Changing a nanobody against a Micrococcaceae ATP-binding protein

The target was an ATP-binding protein from Micrococcaceae, or possibly a single domain of it. Its site consisted of a beta strand, a neighbouring helix and a little of the loop leading into the strand.

Here is the target sequence: MKSDARCRIEVVVSDGRELNGLLDKAVDTLLATALERKKNGILVTRHDGSRYTVELSDEVPYGLTHERSI

And here is the starting nanobody: QLQLQESGPGLVKPSETLSLTCTVSGGSISDGDYSFGWIRQPPGKGLEWIGHIYDGAIISYNPSLENRVTISVDTSKNQFSLKLSSVTAADTAVYYCARAPYFYGDFNPDYVDYRGQGTLVTVSS

This is the structural model for those sequences.
């Protein structure tokens, strides 16, 4: 899908106490698109201790949020 | 007074990495009312969004460039950077760093309120 940039966000956390707030903001950024499309849920991926991605994903049912580590 | 200033080499060889830094003064890149980002203008073409940062930590990329672009943030220096890998002549452009009000994770060049002077980066042998 060519326009997926606004469906995928990177979050870089320098202070672990800020993580949940930043992830909430990243999810909020995608909510308008998710509600408009009504097709995908949200996948939060931890890549390492400071780097996360938040994205709309076909792997997640609409209305749900899944988290994974890789 | 908010100011943005681009810095970095103006000449890059094909296949190498273009690297630029934006220094922000008179305001904070962690200000949650705004996004800070990179845009570019190839010769004779319109402005193209590259990527942006919201709240100093939340980074989005133009999907046409996302596999070649990295944006980094150094909040202690109030700086953010652009690296664009595997450049070709098509990447020759004037590069600007810019600020815009935050709109739902979007960074629209039409709503930029502050922009640097721009720096020409030429990709050439």
């Amino acid at each position: 899908m060519k326009s997926d940039a606004r469906c995928r966000i990177e979050v870089v956390v320098s202070d672990g106490r800020e993580l949940n707030g930043l992830l909430d903001k990243a999810v909020d950024t995608l909510l308008a698109t998710a509600l408009e499309r009504k097709k995908n849920g949200i996948l939060v991926t931890r890549h390492d201790g400071s780097r996360y991605t938040v994205e709309l994903s076909d792997e997640v049912p609409y209305g749900l949020t899944h988290e994974r580590s890789i | 007074q908010l100011q943005l200033q681009e810095s970095g080499p103006g000449l890059v060889k094909p296949s190498e990495t273009l690297s630029l830094t934006c220094t922000v003064s008179g305001g904070s890149i962690s200000d949650g009312d705004y996004s800070f980002g990179w845009i570019r203008q190839p010769p004779g073409k319109g402005l193209e969004w590259i990527g942006h940062i919201y709240d100093g930590a939340i980074i989005s990329y133009n999907p046409s460039l996302e596999n070649r672009v990295t944006i980094s943030v150094d909040t202690s220096k109030n700086q953010f950077s652009l690296k664009l890998s595997s450049v070709t002549a098509a990447d020759t452009a004037v590069y600007y760093c810019a600020r815009a009000p935050y709109f739902y994770g979007d960074f629209n060049p039409d709503y930029v309120d502050y922009r640097g002077q721009g720096t020409l980066v030429t990709v050439s042998s």

All structures and binding effects here were computed, and only experiments could confirm them. Residues are numbered sequentially along each chain, without an antibody numbering scheme.

At the start, the nanobody's CDR2 loop lay along the target strand, with Ala57 and Ile59 making backbone hydrogen bonds to target Val12 and Glu10. Its Tyr54, Asp55 and Ile58 met the helix around target Lys25, while Tyr102 in CDR3 reached target Thr29. Every change was made in the nanobody, and each mutant was compared with the parent sequence, meaning the best design up to that point.

The first mutant had proline in place of Ile59, whose backbone bonded to target Glu10. It scored far below the parent sequence and was set aside. No reliable bound structure emerged. Proline lacks an amide hydrogen and restricts the backbone, so it probably disrupted the pairing of the strands.

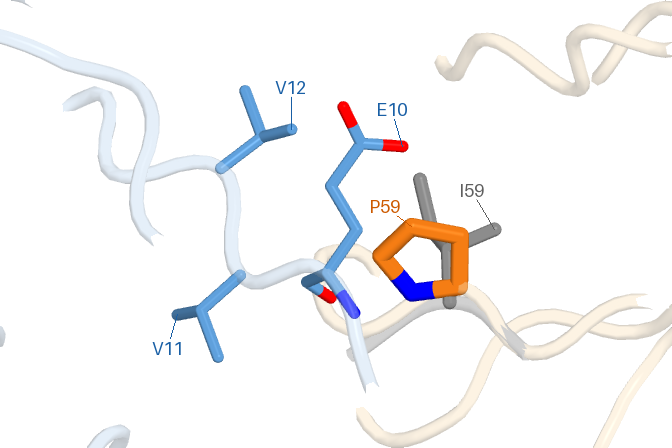
Proline (orange) in place of Ile59 (gray), laid onto the parent's pose beside target Glu10, Val11 and Val12 (blue). Only one of the repeated predictions is pictured each time, with dashes for its possible hydrogen bonds; the discussion ignores those that don't recur across predictions.

Next came tyrosine in place of Ser60, which grazed target Ile9, and isoleucine in place of Tyr102, which hydrogen-bonded to target Thr29. Predicted binding was weaker, and the nanobody could not be placed with confidence. Added bulk at 60 or the missing tyrosine at 102 might have been responsible.

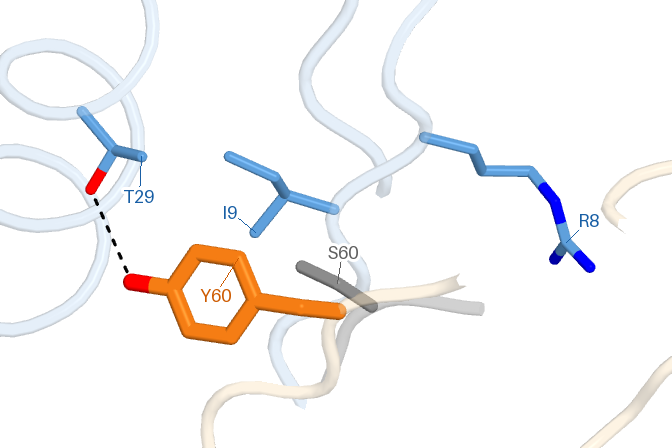
Tyrosine in place of Ser60, with target Arg8, Ile9 and Thr29.

Another mutant put leucine in place of Ile59, the backbone partner of target Glu10, and arginine in place of Tyr104, which brushed target Thr29. Predicted affinity fell sharply. With no dependable model of the complex, there were no contacts to show which change mattered.

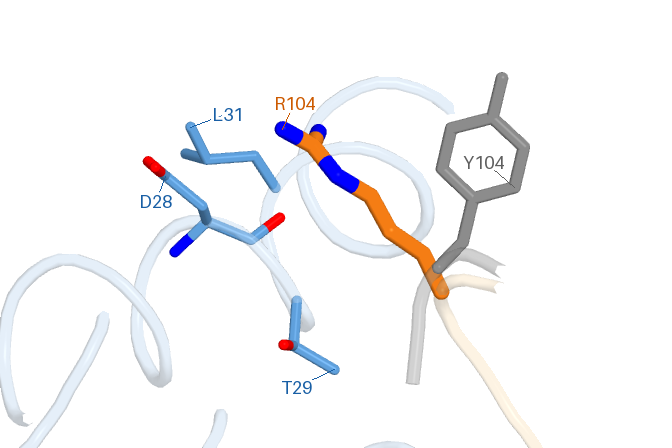
Arginine in place of Tyr104, laid onto the parent's pose near target Asp28, Thr29 and Leu31.

Glutamine was then tried in place of both Ser60 and Tyr104, which had only glancing contact with target Ile9 and Thr29, respectively. This mutant scored above the parent sequence, and both changes were carried forward. Gln60 now rested against target Ile9, while Gln104 still only skimmed target Thr29. The longer reach at 60 was a plausible reason, although the pair could not establish that.

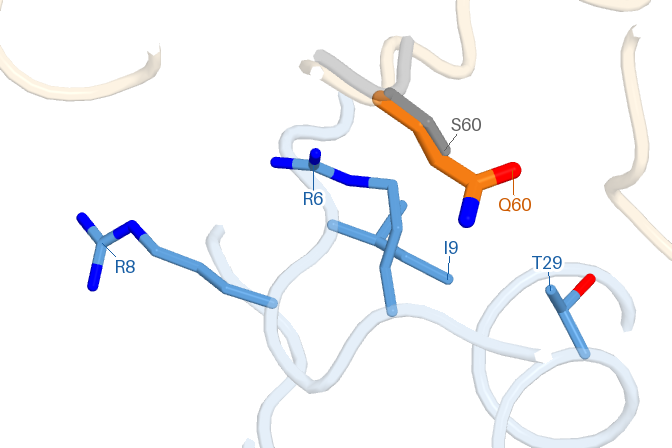
Glutamine in place of Ser60, with target Arg6, Arg8, Ile9 and Thr29.

On that background, leucine went in place of Ile58, which lay against target Leu22 and Lys25, and serine in place of Gln60, which lay against target Ile9. Predicted binding was about the same, so the parent stayed. Leu58 added contacts with target Ile9 and Ala26, Ser60 made only faint ones, and nanobody Asp106 formed a salt bridge with target Arg6. A gain at one position may have cancelled a loss at the other.

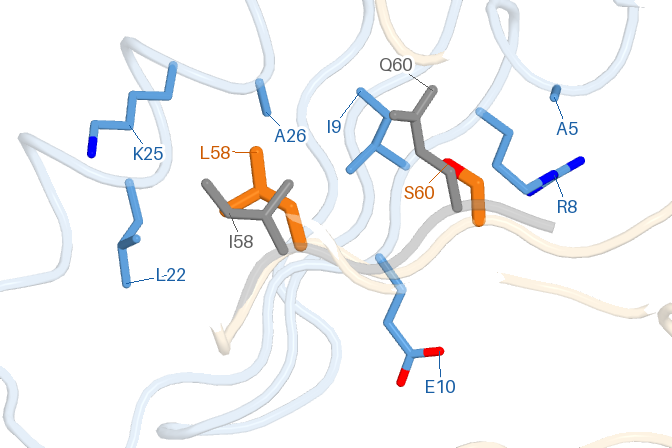
Leucine in place of Ile58 and serine in place of Gln60, with target residues including Ile9, Leu22, Lys25 and Ala26.

Then came leucine in place of Ile58 alone, at the same spot against target Leu22 and Lys25. Predicted affinity rose, and this became the parent sequence. Leu58 again extended to target Ile9 and Ala26, suggesting that its shape better filled the space between strand and helix. Elsewhere, nanobody Glu66 gained a salt bridge with target Arg8, and Tyr61 lost its hydrogen bond to target Glu10. Since the previous mutant differed only at 60, the comparison also favored glutamine over serine there.

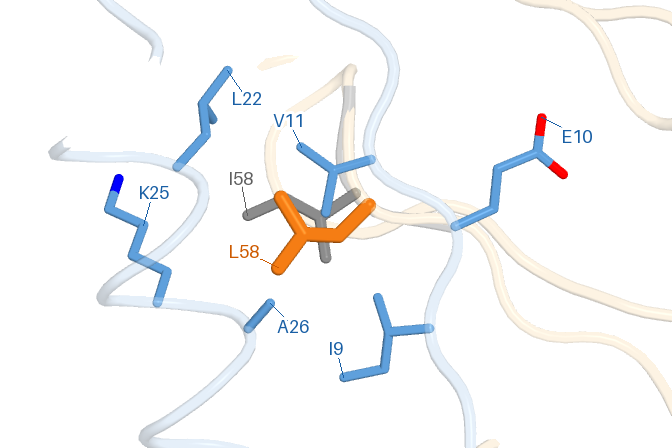
Leucine in place of Ile58, among target Ile9, Val11, Leu22, Lys25 and Ala26.

The next mutant had glycine in place of Ala57, which bonded to target Val12 and leaned on target Leu22, and arginine in place of Tyr61, which now just brushed target Ala5 and Glu10. It scored below the parent. Arg61 made a salt bridge with target Glu10, but Gly57 kept only the backbone bond, and Leu58 came away from target Ala26. The lost packing may have outweighed the new charge pair.

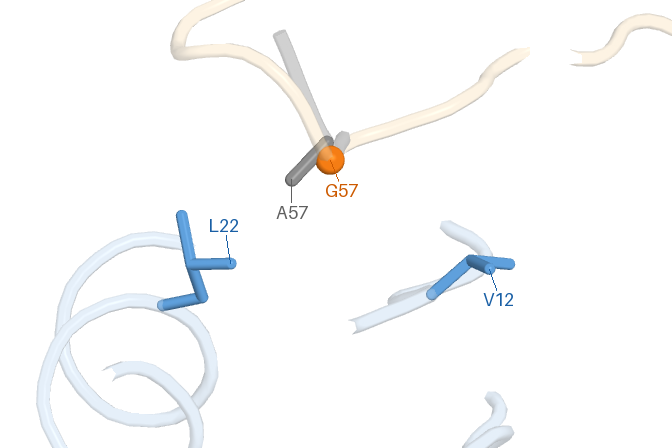
Glycine in place of Ala57, beside target Val12 and Leu22.

What about phenylalanine in place of Tyr102, the hydrogen-bond partner of target Thr29? Predicted affinity hardly moved, and tyrosine was retained. Without its hydroxyl, the ring only grazed that threonine, so the hydrogen bond appeared to contribute little.

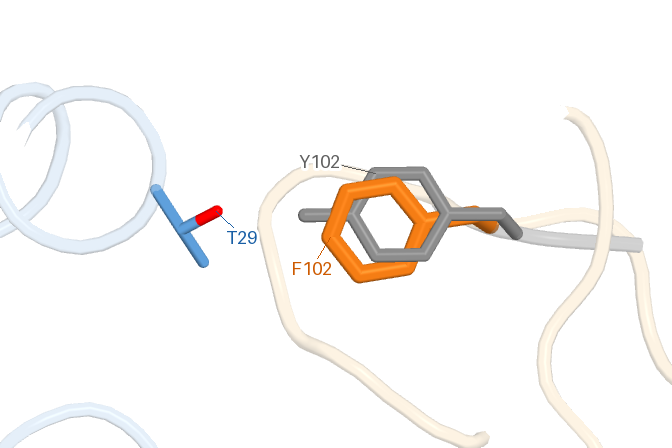
Phenylalanine in place of Tyr102, beside target Thr29.

Tyrosine in place of Asp55, which lay against target Lys25 and formed a salt bridge with it, was paired with lysine in place of Tyr61, loosely touching target Ala5 and Glu10. The mutant scored about level with the parent and was not kept. Tyr55 still rested on target Lys25, and Lys61 paired with target Glu10. One salt bridge may simply have been traded for another.

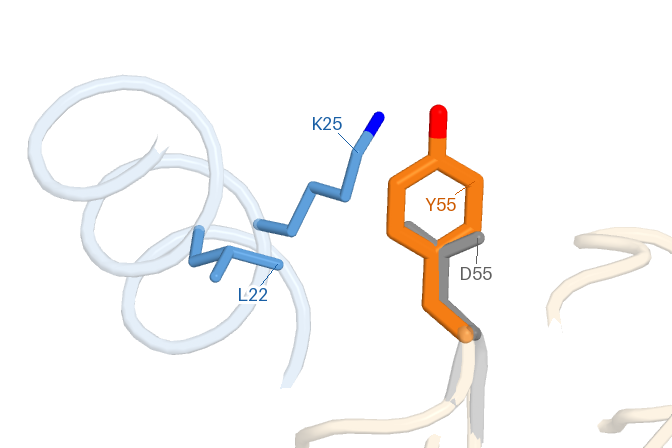
Tyrosine in place of Asp55, with target Leu22 and Lys25.

Next was tyrosine in place of Gln60, which in this parent contacted target Ile9 and hydrogen-bonded to the backbone of target Ala5. The change was expected to reduce affinity. Tyr60 kept the contact but lost the bond, and Asp55 loosened against target Lys25, although Tyr61 regained its bond to target Glu10. A flexible amide seemed to suit this corner better than a rigid ring.

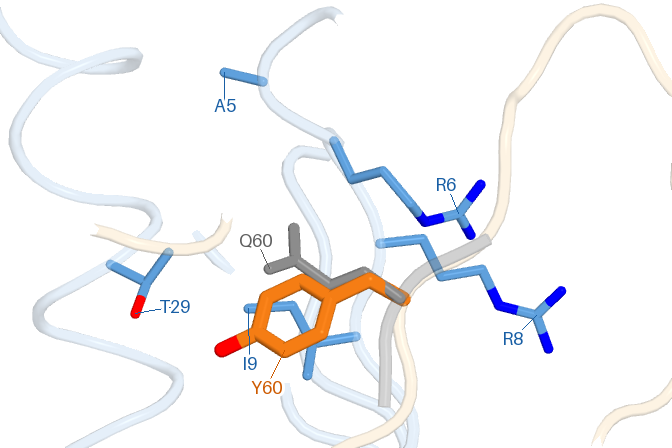
Tyrosine in place of Gln60, with target Ala5, Arg6, Arg8, Ile9 and Thr29.

Phenylalanine in place of Ala57, next to target Val12 and Leu22, came together with valine in place of Tyr61, which skimmed target Ala5 and Glu10. Predicted binding was much weaker. Phe57 preserved alanine's contacts, while Val61 had no lasting contact and nanobody Pro63 lost one with target Ser3. The large ring may have shifted the nanobody, though the two changes were not separated.

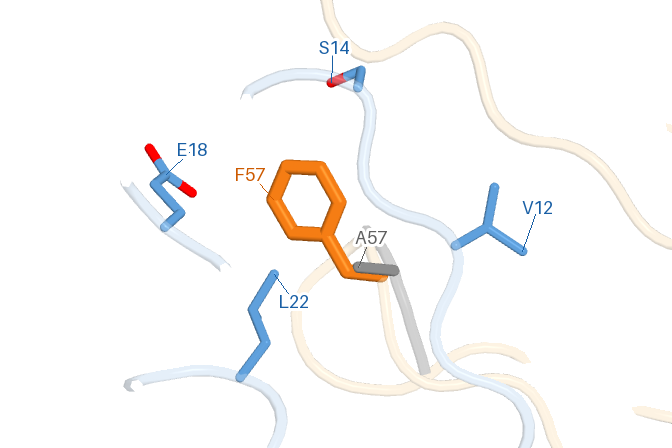
Phenylalanine in place of Ala57, with target Val12, Ser14, Glu18 and Leu22.

A single change followed, valine in place of Ala57, whose methyl group sat on target Leu22. This scored far below the parent sequence. Val57 still touched that leucine and bonded to target Val12, but Leu58 lost its packing against target Leu22, as did Asp55 against target Lys25. The branched side chain probably wedged its neighbours away from the helix.

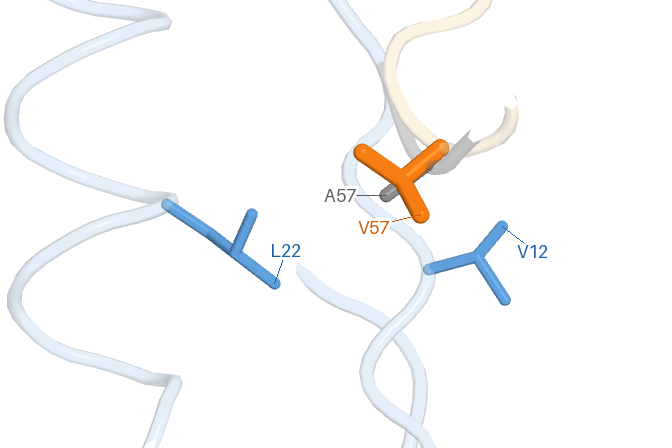
Valine in place of Ala57, beside target Val12 and Leu22.

Valine in place of Ala57, by target Val12 and Leu22, was also combined with arginine in place of Tyr61, at the fringe of target Ala5 and Glu10. Predicted affinity again fell steeply. Arg61 formed its salt bridge with target Glu10, but Leu58 was once more parted from target Leu22. The charge pair apparently could not make up for crowding at 57.

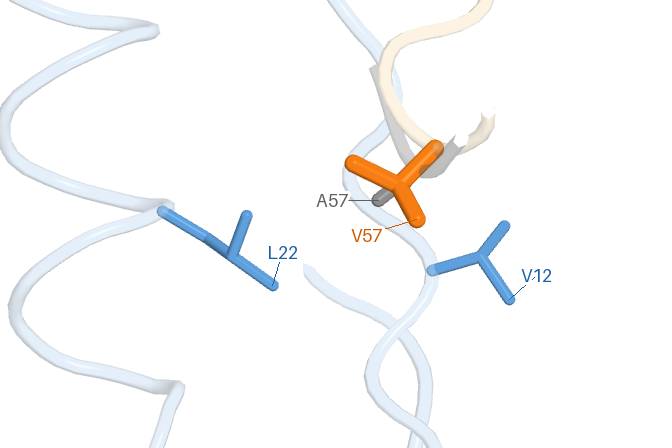
Valine in place of Ala57 in the double mutant, with target Val12 and Leu22.

Another pair put tyrosine in place of Ile59, bonded to target Glu10, and arginine in place of Gly105, which scarcely reached target Thr29. Together they were expected to reduce affinity. Tyr59 kept the backbone bond and added contact with target Val12, while Arg105 lay against target Arg6 and formed a salt bridge with target Glu36. Asp55 lost its packing against target Lys25, but the contacts did not clearly explain the result.

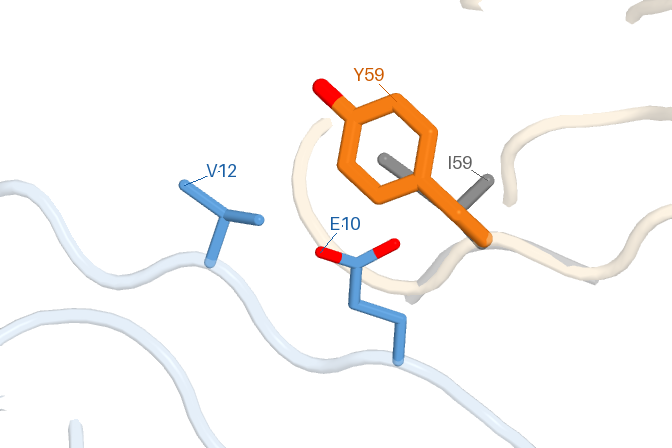
Tyrosine in place of Ile59, beside target Glu10 and Val12.

Then came leucine in place of Ser35, a CDR1 residue with no consistent target contact, and valine in place of Asp55, the salt-bridge partner of target Lys25. Predicted binding was stronger, and both changes entered the parent sequence. Val55 rested against that lysine without the salt bridge, perhaps suiting its hydrocarbon stem. Leu35 still made no regular contact, but might have supported the binding loops from within. Neither change could be credited alone.

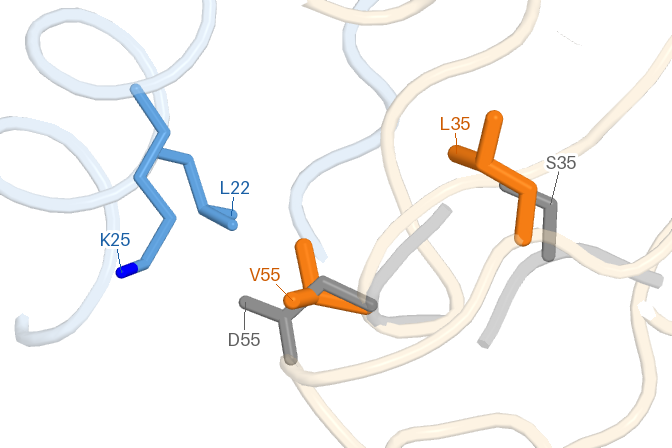
Valine in place of Asp55 and leucine in place of Ser35, with target Leu22 and Lys25.

In this parent, glycine was tried by itself in place of Ala57, which met target Val12 and Leu22. Predicted affinity fell. The backbone bond survived, but the contact with target Leu22 vanished. Taken with the valine result, this suggested a space that needed a methyl group and had room for little more.

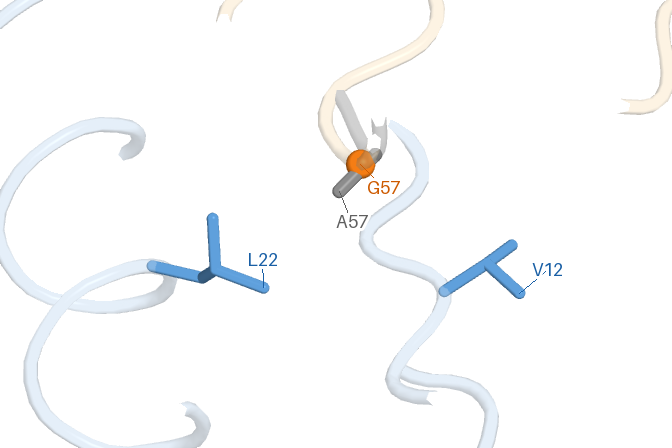
Glycine in place of Ala57 as a single change, with target Val12 and Leu22.

Tyrosine in place of Ile59, opposite target Glu10, was next paired with leucine in place of Gln104, which by now rested on target Ala32. The mutant scored below the parent. Tyr59 kept its backbone bond and lay over target Glu10 and Val12, but Leu104 only brushed the helix, and Val55 lost contact with target Lys25. Both mutants carrying Tyr59 had loosened position 55, hinting that extra bulk on the strand came at the helix's expense.

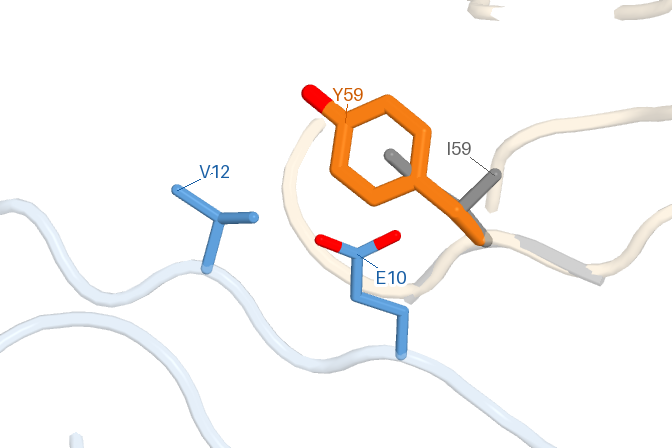
Tyrosine in place of Ile59, shown with target Glu10 and Val12.

Aspartate was also tried in place of Gln104, the neighbour of target Ala32. Predicted binding was essentially unchanged, and glutamine stayed. Asp104 gave up that contact and only grazed target Thr29, which suggested that little depended on this side chain.

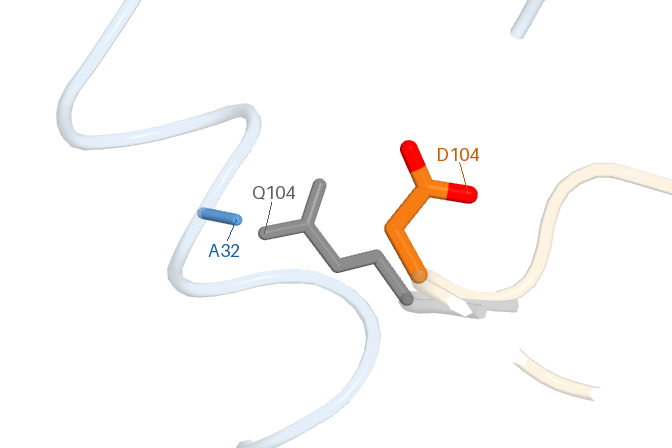
Aspartate in place of Gln104, near target Ala32.

The best design overall therefore carried leucine in place of Ser35, valine in place of Asp55, leucine in place of Ile58, and glutamine in place of both Ser60 and Tyr104. It scored far above the starting nanobody, and its interface was modelled with confidence.

Here is its sequence: QLQLQESGPGLVKPSETLSLTCTVSGGSISDGDYLFGWIRQPPGKGLEWIGHIYVGALIQYNPSLENRVTISVDTSKNQFSLKLSSVTAADTAVYYCARAPYFQGDFNPDYVDYRGQGTLVTVSS

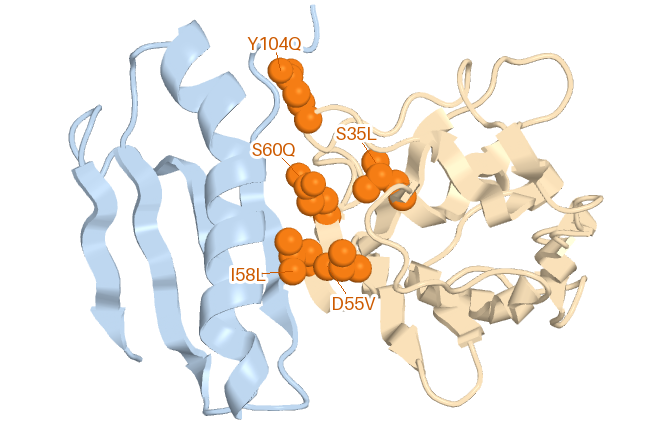
The whole final complex, with the target pale blue, the nanobody pale orange and the side chains that differ from the start as orange spheres.

So what did this target want from a binder? The predictions favored a CDR2 that paired its backbone with target Glu10 and Val12 while staying close to the helix at target Leu22 and Lys25. In the nanobody, that meant alanine at 57, leucine at 58 to span strand and helix, isoleucine retained at 59, and glutamine at 60 against target Ile9. Valine at 55 and leucine at 35 were favored as a pair, so a salt bridge to target Lys25 appeared dispensable. CDR3 was more forgiving, accepting phenylalanine at 102 or aspartate at 104.

The predictions argued against shrinking or enlarging Ala57, against proline at 59, and against tyrosine at 60. Leucine and tyrosine at 59 also fared poorly, though only tested alongside other changes. No mutant that added a positive residue at 61, 104 or 105 improved predicted binding, even when a salt bridge formed. Close packing around an undisturbed strand pairing seemed to matter most.